The target was an acyloxyacyl hydrolase from Ectothiorhodospira, or possibly one domain of it, and the binder was an 89-residue helical miniprotein. All the structures and binding effects described here were computed, and none was measured.

Target sequence: MHSTKYSHAVRHSALALGLFLAASGAMAQETRCHVGAGIIATGSNLGRLDFQQPVWVGSCDYAAEMNGNRRWETALGYMAHAYPATFLSQSLVFPATGHLNLLLGGALLDRTTGSMGSQINIHAGASLRLGKQLRLVFRHLSNAGIRSPNQGENMLLVDLRFR

Starting binder: MSFKERLRKAFEKAAELFGDESDENLSEAADALVDLYDYLRDKAGMSEEEAKEIVKIAFNVAGAVFVSLSGKPPTEKLEKLKEEVENLN

This is the structural model for those sequences.
Amino acid sequence: MHSTKYSHAVRHSALALGLFLAASGAMAQETRCHVGAGIIATGSNLGRLDFQQPVWVGSCDYAAEMNGNRRWETALGYMAHAYPATFLSQSLVFPATGHLNLLLGGALLDRTTGSMGSQINIHAGASLRLGKQLRLVFRHLSNAGIRSPNQGENMLLVDLRFR
Amino acid sequence: MSFKERLRKAFEKAAELFGDESDENLSEAADALVDLYDYLRDKAGMSEEEAKEIVKIAFNVAGAVFVSLSGKPPTEKLEKLKEEVENLN
């Protein structure tokens, strides 16, 4: 029974995400863009992650004029590890301090993998601005146990601002 | 001396080692790490131990980035500073 309900939910979520990204891009203001490289580890125990393999992420954050005060981030990344996949994320940016931003949103994978049984995932993260051009970024993907496997993917990146 | 004060002092020592051109970036990095610690303690409700561990990880990554950008191997003084930060109470 899951295939029919899952298919409708996936299509509606994909359409909603697609429409939201298109609308946000057309109305974006104060855009900042970064290219990042880093390391990725699979697992849920943050104290024992084995960061060995590369990940690359390009990202832009911007203000959507319709809500005035909210910043969003769109990111496109490639996880070049034992469970390779491309993800596209859309997240709210919460400015926790002058240097620290928190991220919470969703991500679409181009496939399911041995670590992530769902193409639709939660995206959570934090960025720490280290200067005008550099930031340290942590990103996490999880399907919240909706579909096995859900081992989790954890990324630690250094980003260089280009816009 | 508090953890935050020792952390700032570690970055001040690093700035002296790397000269004037890096001072502004190192000062901003120290501010960022202090902001992270304060957020974890005050808003996220983490214990001192948990917050210190996360900040130490961020410090080590920031140090590795700085060394990579310099094109030089880490100095003995920088390695000693990294040890001091790792052992902070």

The site combined strands and loops. The target's strands supplied L100, L102, L128, L134, L136, L156, V158 and L160, all hydrophobic, along with R129. Its loops supplied A96, T97, G98 and H99 in one stretch, and L130, G131, K132 and Q133 in another. Residues numbered 96 or higher therefore belong to the target, and lower numbers to the binder.

Each trial mutated the best design so far, called the template, and was compared with it. The first template was the starting binder, which could not be placed on the target with confidence.

## Trial 1: D31→L

The mutation D31→L, in the binder's second helix, lowered predicted affinity. It replaced a charged side chain with a hydrophobic one, which can help if the new group finds a nonpolar surface to cover. Neither version had a reliable pose, however, so no contacts could explain the drop. The template kept D31.

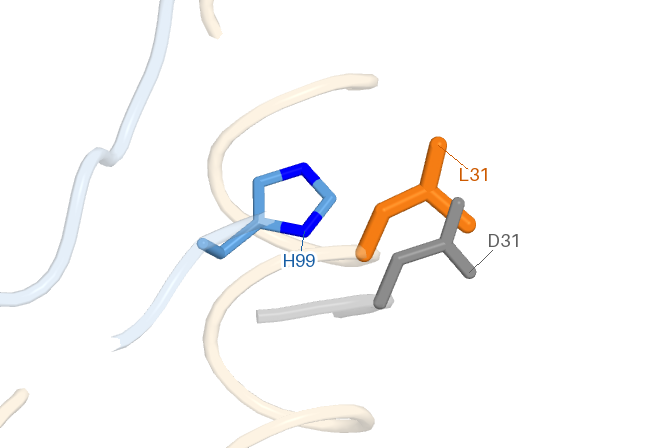
D31→L near the target's H99, with the old side chain in gray, the new one in orange and the target in blue. These views use one predicted model apiece and draw its polar contacts as dashes; the discussion ignores those that don't recur across predictions.

## Trial 2: A29→Y/D31→I/L69→I

The combination A29→Y/D31→I/L69→I underperformed in silico. Helix 2 received a large aromatic ring and again lost its aspartate, while a leucine in helix 3 became a beta-branched isoleucine. The binder's placement remained uncertain, and the loss could not be assigned to any one mutation. All three were discarded.

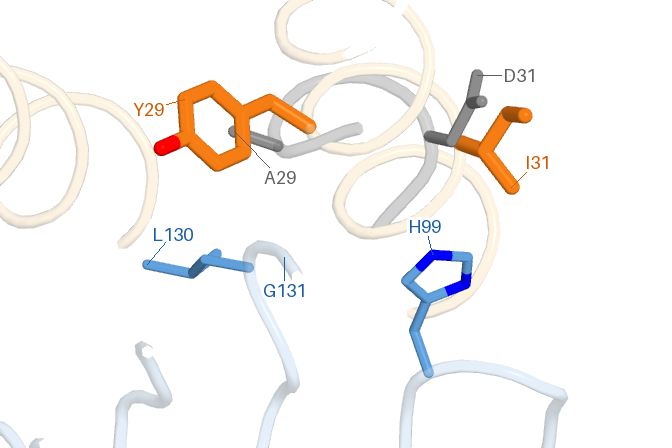
A29→Y and D31→I, shown with the target's H99, L130 and G131.

## Trial 3: V65→A

With V65→A in helix 3, predicted affinity rose. The binder now took up a defined pose, in which A65 rested against the target's V158. Alanine is smaller than valine and more favorable in a helix, so it may have let the helix lie closer to the strands, or simply steadied it. This variant became the template.

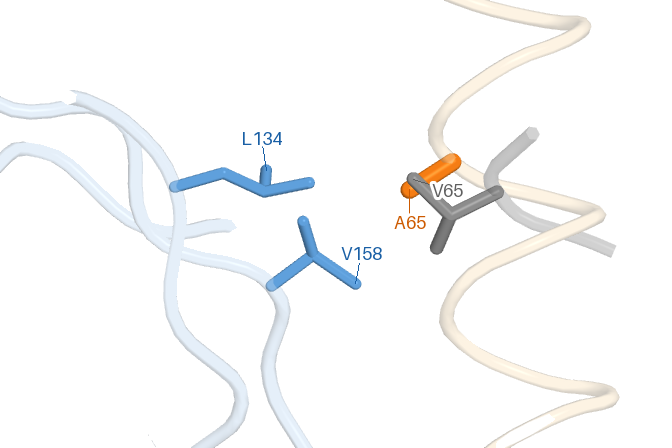
V65→A, shown with the target's L134 and V158.

## Trial 4: E24→K

Predicted affinity fell when E24→K reversed a charge in helix 2. The glutamate had only grazed the target's K132, yet with lysine in its place the model lost its defined pose. A likely reason was that attraction to K132 had become repulsion, since charges can influence each other without close packing. E24 stayed.

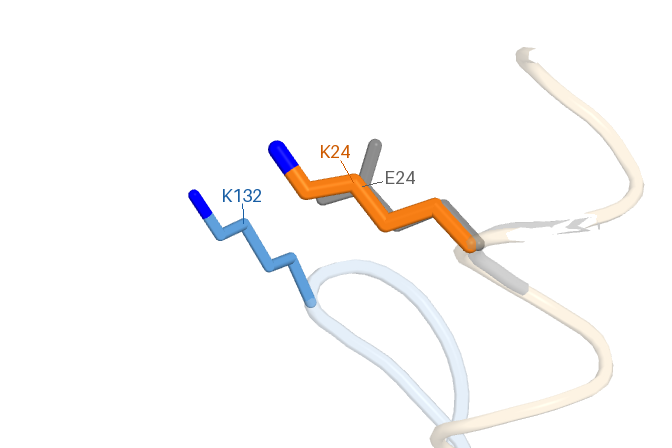
E24→K, shown with the target's K132.

## Trial 5: D35→E/Y39→F

The pair D35→E/Y39→F, both in helix 2, outperformed the template in silico. D35 had lain against the target's T97 and H99 and formed a hydrogen bond with H99. E35, one methylene longer, kept these contacts and added packing against G98, a hydrogen bond to T97, and hydrogen bonds to the backbone of G98 and H99.

F39 met the same target residues as the tyrosine had, namely A96, T97 and L100, but without a hydroxyl to accommodate. The longer reach of glutamate was an appealing explanation for the gain, although the two mutations were not tested separately. Both were carried forward.

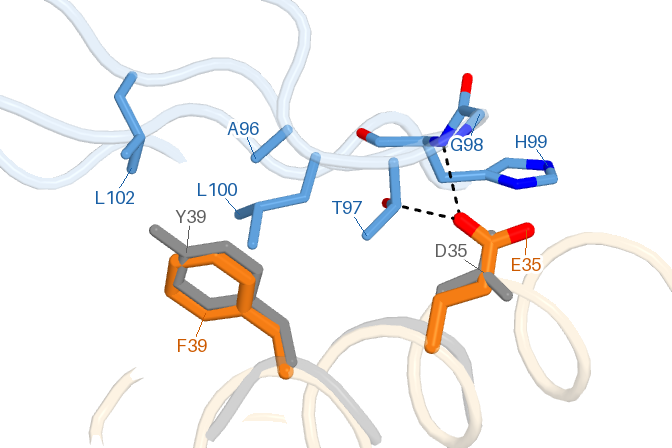
D35→E and Y39→F, shown with the target's loop from A96 to H99 and with L100 and L102.

## Trial 6: F66→V

F66→V, in helix 3, left predicted affinity essentially unchanged. The phenylalanine had packed against the target's L134, whereas the smaller valine hardly reached it. This suggested that the contact contributed little in this template. With no advantage to the change, F66 was retained.

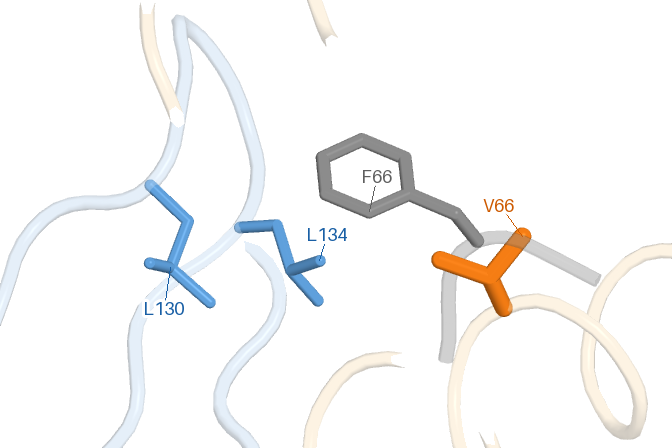
F66→V, shown with the target's L130 and L134.

## Trial 7: N25→D/N60→H

Introducing N25→D/N60→H raised predicted affinity. In helix 2, N25 had brushed the target's L130, and D25 brushed both L130 and K132. Position 60, in helix 3, had no lasting contact with the target before or after, and elsewhere the binder's E35 stopped packing against G98. A second negative charge near K132 may have helped, but the contacts were light and a contribution from H60 could not be excluded. The template took both mutations.

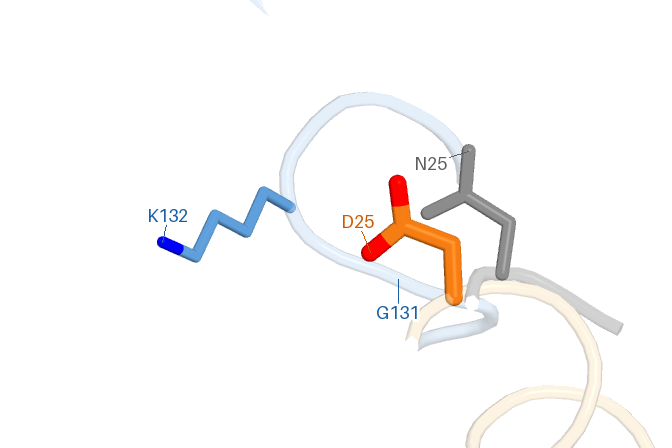
N25→D, shown with the target's G131 and K132.

## Trial 8: E35→Q

After E35→Q in helix 2, predicted affinity fell sharply. Glutamine kept the packing against the target's T97 and H99, the hydrogen bond to T97, and those to the backbone of G98 and H99. It lost the hydrogen bond to the H99 side chain. Other binder contacts shifted too: E28 left G131, F39 left T97, and A32 replaced A29 against L130.

The two side chains are almost the same shape, so the result pointed to the carboxylate itself. It is charged and accepts hydrogen bonds through both oxygens, which a neutral amide cannot match. The template kept E35.

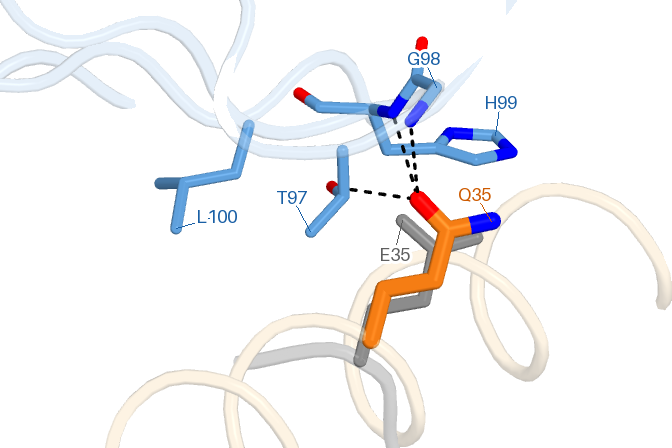
E35→Q, shown with the target's T97, G98, H99 and L100.

## Trial 9: L7→I

The helix 1 mutation L7→I made no appreciable difference to predicted affinity. Neither side chain was in regular contact with the target, and a neutral result was reasonable for an exchange of similar hydrophobic residues away from the interface. L7 remained.

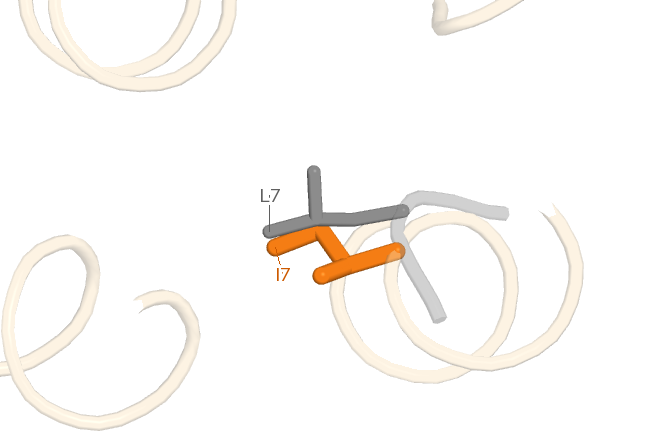
L7→I, with no target residue near enough to be drawn.

## Trial 10: E35→A

E35→A underperformed by a wide margin in silico. A methyl group could make none of the glutamate's hydrogen bonds to the target's T97, G98 and H99, and the binder no longer settled into a reliable pose. Together with the glutamine result, this suggested that the carboxylate anchored helix 2 to the loop. The mutation was rejected.

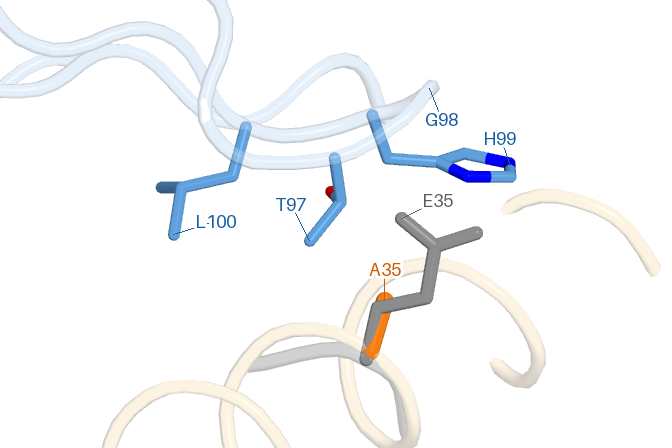
E35→A, shown with the target's T97, G98, H99 and L100.

## Trial 11: E12→D

Predicted affinity rose with E12→D, which shortened an acidic side chain in helix 1. Neither residue touched the target consistently, so the contacts did not explain the gain. D12 was carried forward.

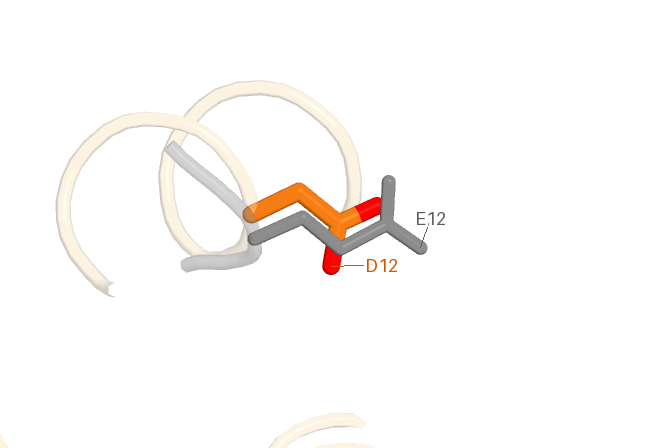
E12→D, with no target residue within drawing range.

## Trial 12: A29→M/A65→F

A steep fall in predicted affinity followed A29→M/A65→F. In helix 2, A29 had packed against the target's L130, but the longer methionine only skimmed it. In helix 3, F65 still met V158, as alanine had.

Larger side chains may have held the helices away from a surface that alanine let them approach. That would agree with the earlier gain from shrinking V65, though this trial could not divide the loss between the two positions. Both alanines stayed.

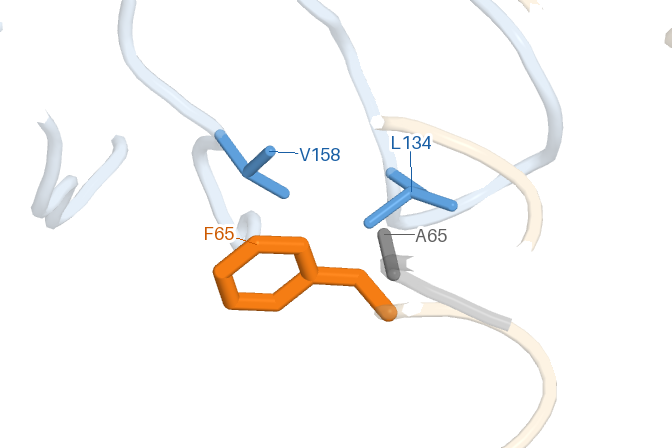
A65→F, shown with the target's L134 and V158.

## Trial 13: L33→K/E35→K

The helix 2 variant L33→K/E35→K greatly underperformed the template in silico. L33 had lightly touched the target's L128, and E35 had held its hydrogen bonds to the loop around H99. With two lysines, no dependable pose remained. Lysine cannot replace a carboxylate as a hydrogen-bond acceptor, and a charge at position 33 probably suited its nonpolar neighbor poorly. Losing E35 had already been costly on its own, so the separate effect of K33 was unknown. Neither mutation was kept.

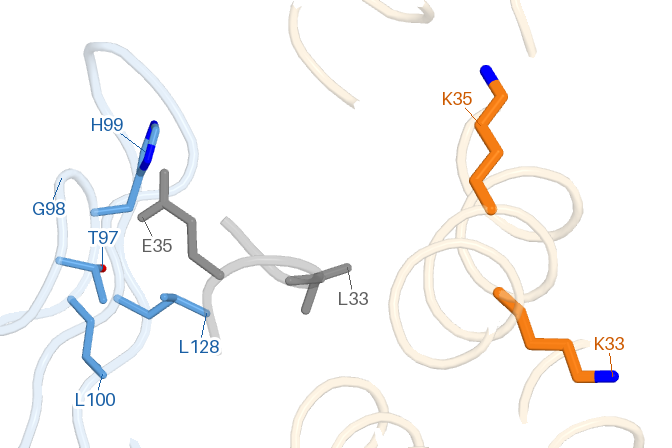
L33→K and E35→K laid onto the template's pose, with the target's T97, G98, H99, L100 and L128.

## Trial 14: V61→I/L88→F

V61→I/L88→F brought a rise in predicted affinity. In helix 3, V61 had packed against the target's L136, and isoleucine, one carbon larger, reached L156 as well. Position 88, in a loop at the binder's end, made no persistent target contact in either form. Elsewhere, the binder's F39 lost its packing against T97. Better coverage of the strand leucines was a plausible cause of the gain, though I61 was not tested alone. Both mutations entered the template.

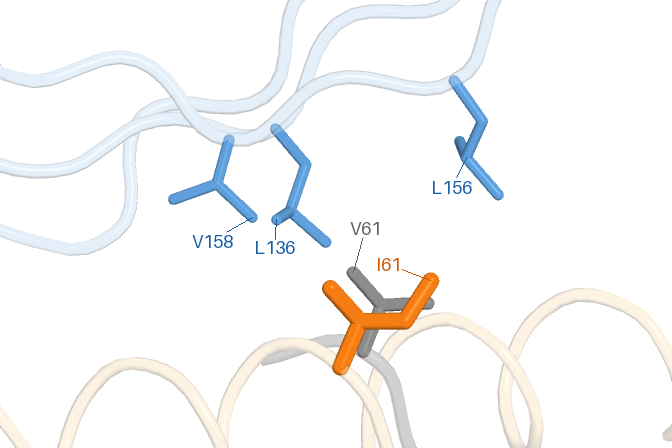
V61→I, shown with the target's L136, L156 and V158.

## Trial 15: F18→L/I57→M/E86→N

In silico, F18→L/I57→M/E86→N outperformed the template. I57, in helix 3, had made no sustained contact with the target, whereas the longer, flexible methionine packed against L156. The binder's F66 also gained a contact with L130. Positions 18 and 86, in helices 1 and 4, stayed clear of the target before and after. The added hydrophobic packing may have accounted for the improvement, but the evidence applied only to the three mutations together. All were kept.

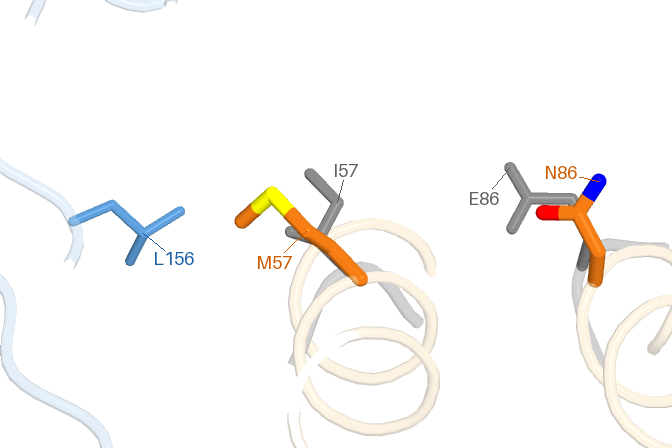
I57→M and E86→N, shown with the target's L156.

## The final design

The variant from trial 15 was the best overall. It far outperformed the starting binder in silico and had a confidently modelled interface. Its mutations were E12→D/F18→L/N25→D/D35→E/Y39→F/I57→M/N60→H/V61→I/V65→A/E86→N/L88→F.

Final binder: MSFKERLRKAFDKAAELLGDESDEDLSEAADALVELYDFLRDKAGMSEEEAKEIVKMAFHIAGAAFVSLSGKPPTEKLEKLKEEVNNFN

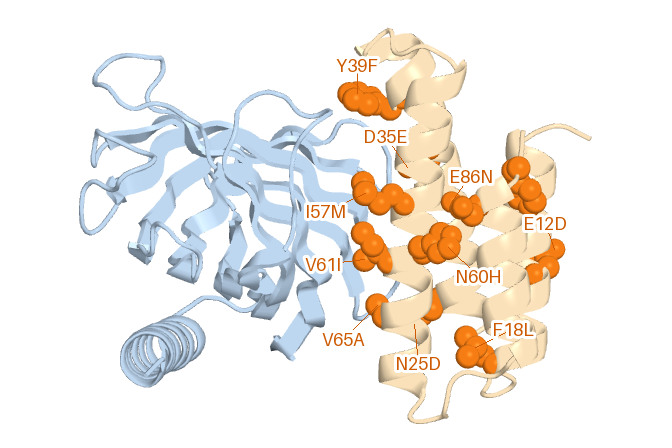
The final complex, with the target in pale blue, the binder in pale orange and the side chains that differ from the start as orange spheres.

## What the predictions favored

The predictions favored a binder that met the target's loops with acidic side chains from helix 2. The clearest preference was for glutamate at position 35, hydrogen-bonded to the target's T97 and H99 and to the backbone of G98 and H99. In the final model, E24 also formed a salt bridge with K132, E28 formed one with R129, and D25 bonded to the backbone of K132.

The rest of the interface called for nonpolar side chains of suitable size. On helix 2, A29 met the target's L130, A32 met H99 and L128, L36 covered L100 and L128, and F39 lay against A96 and L100. On helix 3, M57 reached L156, and I61 spanned L136 and L156. A65 ended up against L134, F66 against L130 and L134, and L69 against Q133, L134 and L160. Of these, position 65 favored a small residue, while position 66 tolerated valine when tested.

The changes to avoid, by these predictions, were removing the carboxylate at 35, placing a positive charge at 24 beside the target's K132, and enlarging the alanines at 29 and 65 together.